A methionine on a strand of the target, a GGDEF domain-containing protein from Streptomyces, lay amid a largely nonpolar site flanked by a helix and a second strand. A 63-residue minibinder was modelled against this site. All structures and outcomes were computed, and none was confirmed by experiment.

Target sequence: MNSAIRLPGIIGPNALLITAAAVPLTGWALHAVSLYKQIADGRKDPLTDLPCRPEFVAYGERLLGTRRRNAVHVLMLDGVDFKAVNDTYGHTAGDTVIQTLGRRLVRWSSGRKALAARLGGDKFAVCAVIPPSAALAEITALREQLRQPIQHDGLTLRLDVSIGIARVARTSPART

Starting binder: MKTKTKIIRRDDDDDDDDDEKRYAFFIMFALLKLLPFVDDDEEIIVTIPIGGKIVTFIFYKIS

The binder's helix set F25, M28, F29 and L32 against a surface that included target L64, V74 and M76. Its second strand formed backbone hydrogen bonds along target residues 163 to 174. The starting binder was the first working design, and all substitutions below refer to binder positions.

## Candidate 1

Four substitutions, M to L at position 1, E to K at 20, Y to K at 23 and M to L at 28, left predicted affinity about level. L28 kept methionine's contacts with target L64, V74 and A166 to V168, as suits a similarly sized nonpolar side chain. K20 gave up a salt bridge to target R69, which therefore seemed dispensable. Positions 1 and 23 made no steady contact. The working design stayed unchanged.

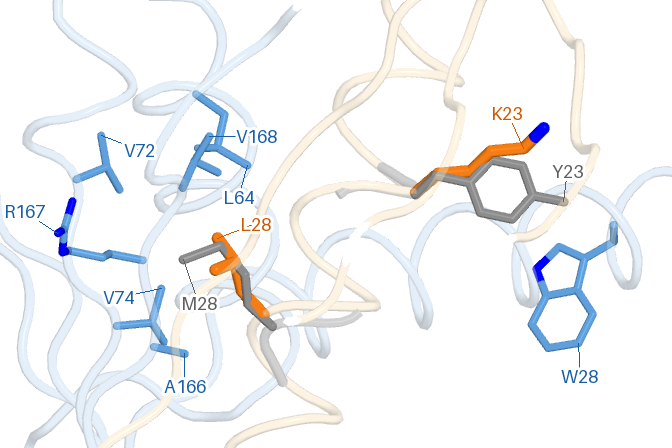
M to L at 28 and Y to K at 23 near target L64, V74 and V168, with old side chains gray, new ones orange and target residues blue. In every panel, a dashed line is a polar contact in that particular model; only those that persist from model to model count as bonds in the text.

## Candidate 2

With I to N at position 54 and S to N at 63, the candidate scored alongside the working design and was not adopted. N54 retained the backbone hydrogen bond to target S172, which does not require a nonpolar side chain. N63 added hydrogen bonds to target R143 and S162 without evident benefit.

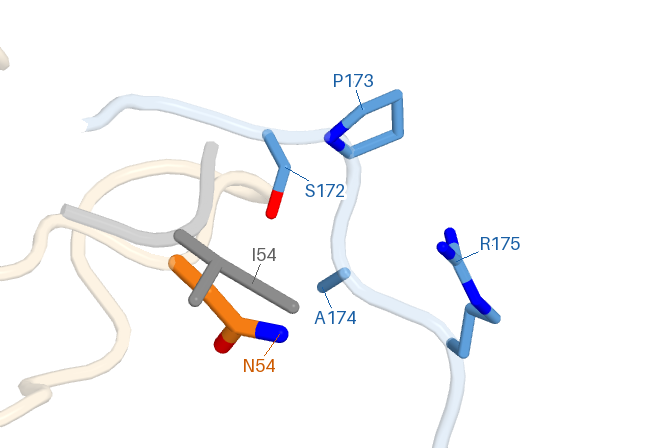
I to N at 54 beside target S172, P173 and A174.

## Candidate 3

Combining M to L at position 1, K to R at 21, Y to K at 23 and F to P at 26 weakened the modelled interaction. R21 still lay against target L64 and G65, but binder R22 lost target E61. Although position 26 made no steady contact, proline there may have distorted the helix. The candidate was dropped.

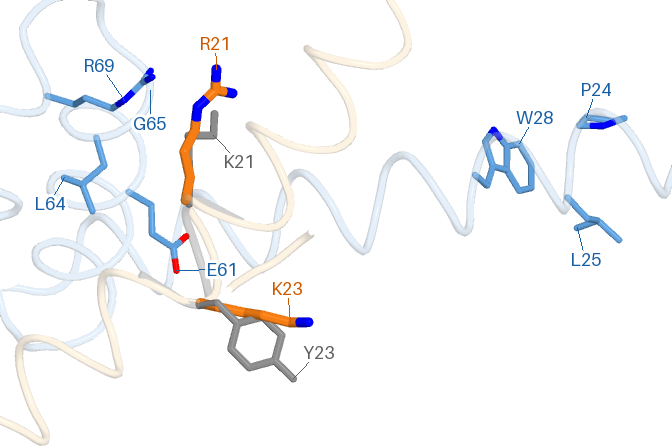
K to R at 21 and Y to K at 23 near target E61, L64 and G65.

## Candidate 4

After M to L at position 28, F to S at 29 and F to L at both 57 and 59, predicted affinity fell sharply. F29 had covered target R53, F56, M76 and L119, whereas the small, polar serine held none of them. The binder shifted, and L28 met only target F56, while both strand leucines kept their partners. Lost nonpolar bulk at 29 was a plausible cause. Nothing was retained.

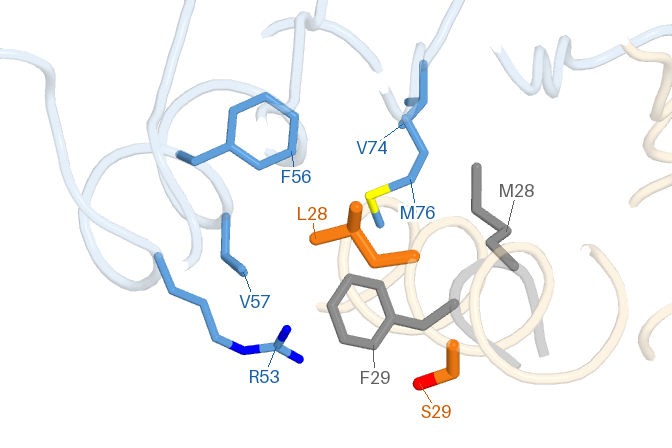
M to L at 28 and F to S at 29 near target F56, V74 and M76, with the old binder overlaid on the new pose.

## Candidate 5

A candidate with I to W at position 58 and S to D at 63 was expected to be a weaker binder and was set aside. W58 preserved the backbone bond to target R167 but lost isoleucine's contact with A169. D63 bonded to the same partners as the tolerated N63, suggesting that either its charge or tryptophan's poorer fit was responsible.

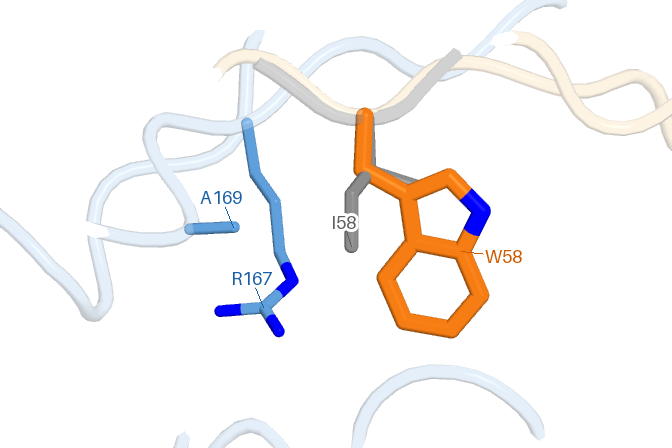
I to W at 58 beside target R167 and A169.

## Candidate 6

The substitutions I to F at position 27, F to L at 57, I to V at 58 and Y to A at 60 scored below the working design, which was kept. The backbone bonds at 58 and 60 survived, but V58 no longer reached target A169, and A60 lost tyrosine's packing against target I165. L57 still touched target V168, and F27 had no steady partner. Strand pairing apparently benefited from side-chain cover.

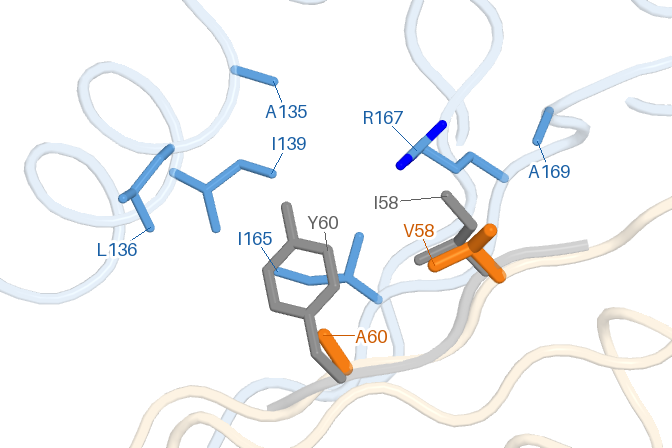
I to V at 58 and Y to A at 60 near target I165, R167 and A169.

## Candidate 7

With K to I at position 21 and K to L at 53, the binder was predicted to bind much more weakly. The long lysines had rested on target L64 and G65 and on target T171, respectively. Neither branched replacement held a contact, and the pose moved. Long, flexible side chains may suit these edges, though the two effects could not be separated. Both lysines stayed.

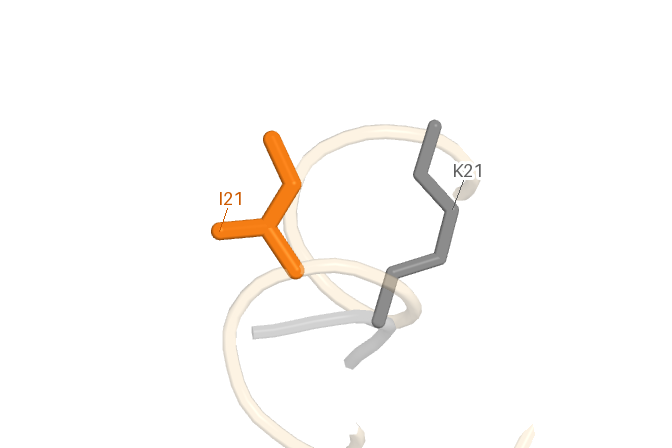
K to I at 21, with the old binder overlaid on the new pose and no target residue near enough to draw.

## Candidate 8

The modelled interaction became far weaker with K to Y at position 21, R to V at 22, I to E at 27 and L to M at 32. Y21 and V22 lost the contacts with target L64, G65 and E61, while E27 made none. M32 kept target M76 but exchanged V74 and G164 to A166 for K123. The helix probably sat less securely, and the candidate was discarded.

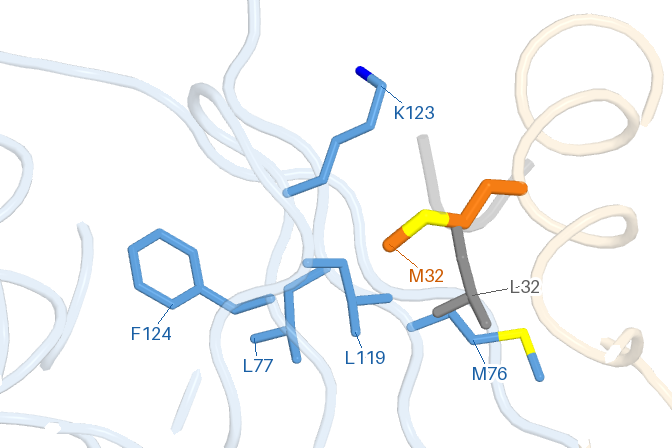
L to M at 32 near target M76, L119 and K123, with the old binder overlaid on the new pose.

## Candidate 9

Together, K to R at position 21, M to L at 28, L to A at 32 and V to F at 55 raised predicted affinity. R21 kept target L64 and G65, L28 kept all its partners except L64, and F55 met target T171 instead of V168. A32 touched only target V74 and M76, while binder L35 gained M76 and D78. The smaller alanine may have let the helix settle, but no substitution was isolated. This became the working design.

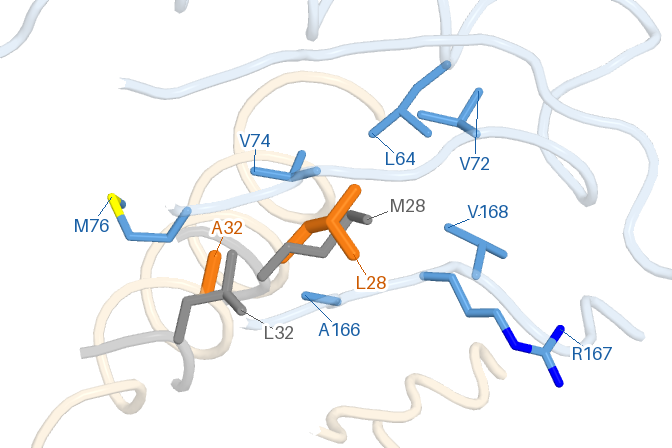
M to L at 28 and L to A at 32 near target V74, M76 and A166.

## Candidate 10

Changing K to S at position 33 and F to V at 55 made little difference to predicted affinity. Serine removed a positive charge near target R53 and only grazed M76, while V55 returned to target V168. Neither the charge nor the ring appeared decisive, unless their effects cancelled. The working design stood.

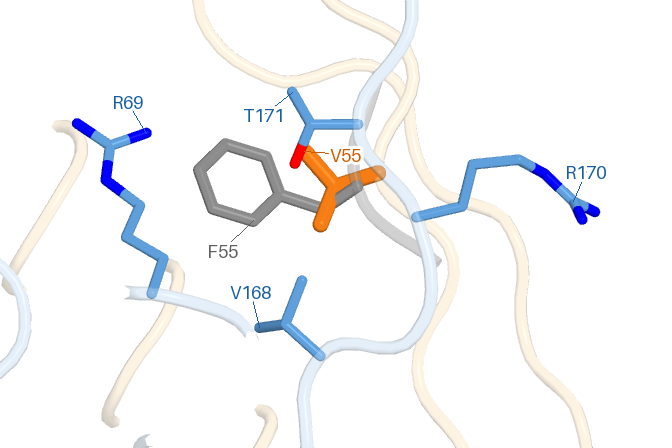
F to V at 55 near target V168, R170 and T171.

## Candidate 11

With L to A at position 35 and P to L at 36, the binder was predicted to bind more tightly. L36 took over the contacts of L35 with target M76, D78, S162 and I163 and also reached G164, which A35 touched too. Proline had made no steady contact, so leucine probably filled this patch better from 36, and removing proline may have steadied the helix. Both substitutions entered the working design.

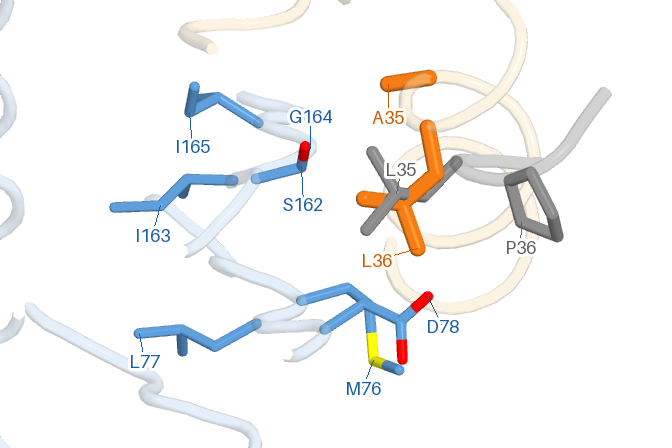
L to A at 35 and P to L at 36 near target M76, D78 and S162 to G164.

## Candidate 12

Predicted affinity held roughly steady with F to I at position 29 and F to L at 57. I29 lost target R53, V57 and L119 but, unlike the earlier serine, kept F56 and M76. L57 remained on target V168. Nonpolar bulk seemed sufficient without a ring at either position. Neither substitution was carried forward.

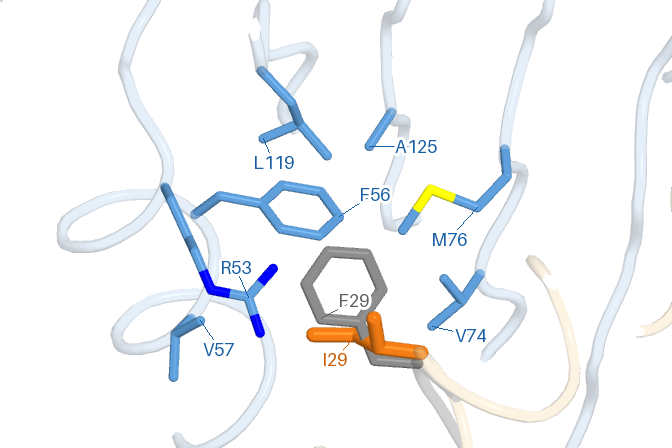
F to I at 29 near target F56, M76 and L119.

## Candidate 13

A to F at position 32 with G to L at 52 scored far below the working design and was rejected. The binder could not be placed reliably, so new contacts were unknown. Phenylalanine may have overfilled the space by target V74 and M76, or leucine may have strained the loop where glycine had bonded to target A174.

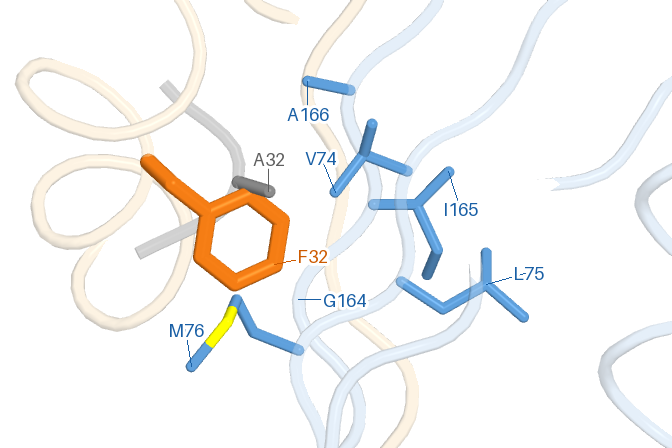
A to F at 32 near target V74, M76 and G164, overlaid on the earlier design's pose.

## Candidate 14

Predicted affinity dropped steeply with R to K at position 21, L to P at both 31 and 36, and F to V at 55. No dependable binding arrangement emerged. Three substitutions restored starting residues, at the cost of the leucine that had covered target M76 and D78. The new P31 replaced a residue that only brushed target A166 and may have broken the helix. The working design was kept.

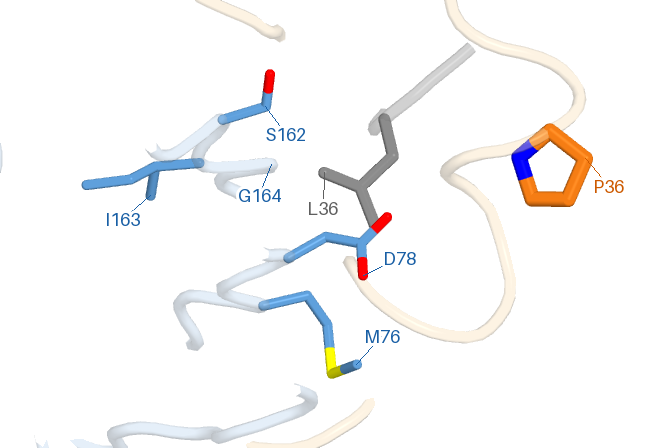
L to P at 36 near target M76, D78 and S162, overlaid on the earlier design's pose.

## Candidate 15

The combination of L to M at position 28, A to L at 32, K to L at 33 and F to V at 55 was expected to be a much weaker binder. M28 lost target R167 and V168, L33 stayed on M76, and V55 made only faint contacts. L32 regained target G164 to A166, but binder A35 lost G164 and L36 lost D78. Leucine at 32, accommodated in the starting binder, may have crowded the site once L36 was present. The candidate was not adopted.

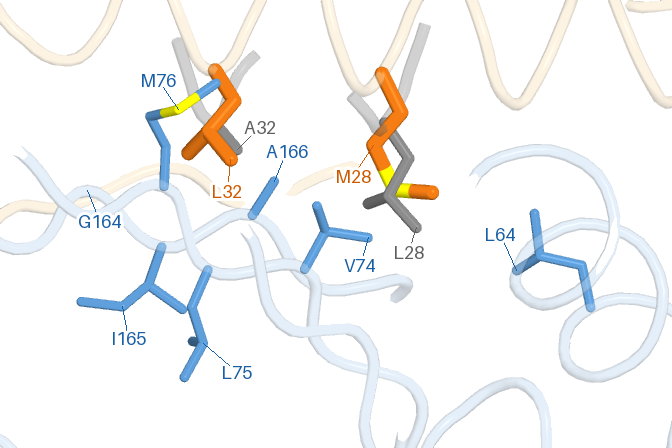
A to L at 32 and L to M at 28 near target V74, M76 and A166.

## Candidate 16

R to K at position 22 and F to Y at 59 left the modelled interaction essentially unchanged. K22 stayed against target E61 and Y59 against target A166, consistent with the conserved charge and ring. The working design was retained.

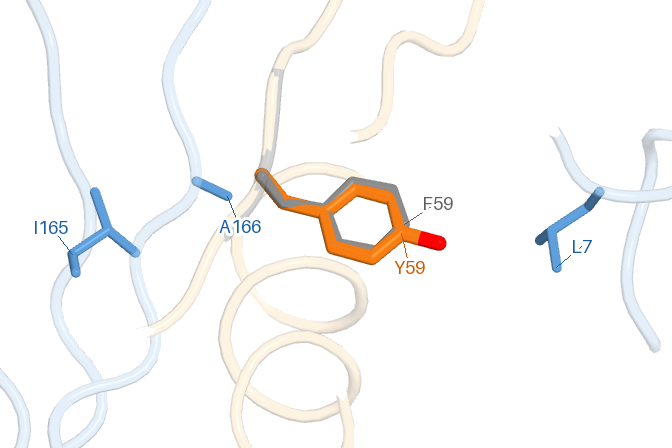
F to Y at 59 near target I165 and A166, with the old binder overlaid on the new pose.

## Final design

Candidate 11 was the best overall, scoring above the starting binder with a confidently predicted interface. It carried R21, L28, A32 and F55 from candidate 9, plus A35 and L36.

Final binder: MKTKTKIIRRDDDDDDDDDERRYAFFILFALAKLALFVDDDEEIIVTIPIGGKIFTFIFYKIS

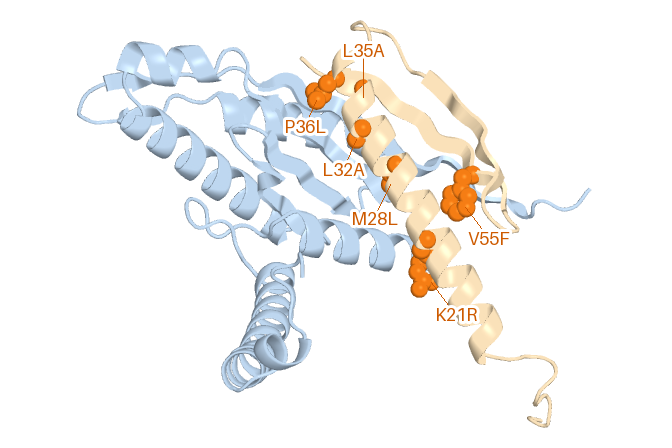
The final complex, with the target pale blue, the binder pale orange and side chains differing from the start as orange spheres.

The predictions favored a helix with nonpolar bulk at binder positions 25, 28, 29 and 36, covering target F56, V74, M76 and their neighbors, with small residues at 32 and 35. F25 was never varied, so its role rested on contacts alone. Long, basic side chains suited 21 and 22, near target L64 and E61. On the paired strand, the predictions favored keeping I58 against target A169 and Y60 against I165, while 54, 55, 57 and 59 tolerated the alternatives tried in otherwise well-scoring candidates.

Features to avoid, each inferred from combined substitutions, were proline within the helix, a small polar residue at 29, isoleucine or tyrosine at 21, and a bulky residue at 32 alongside L36.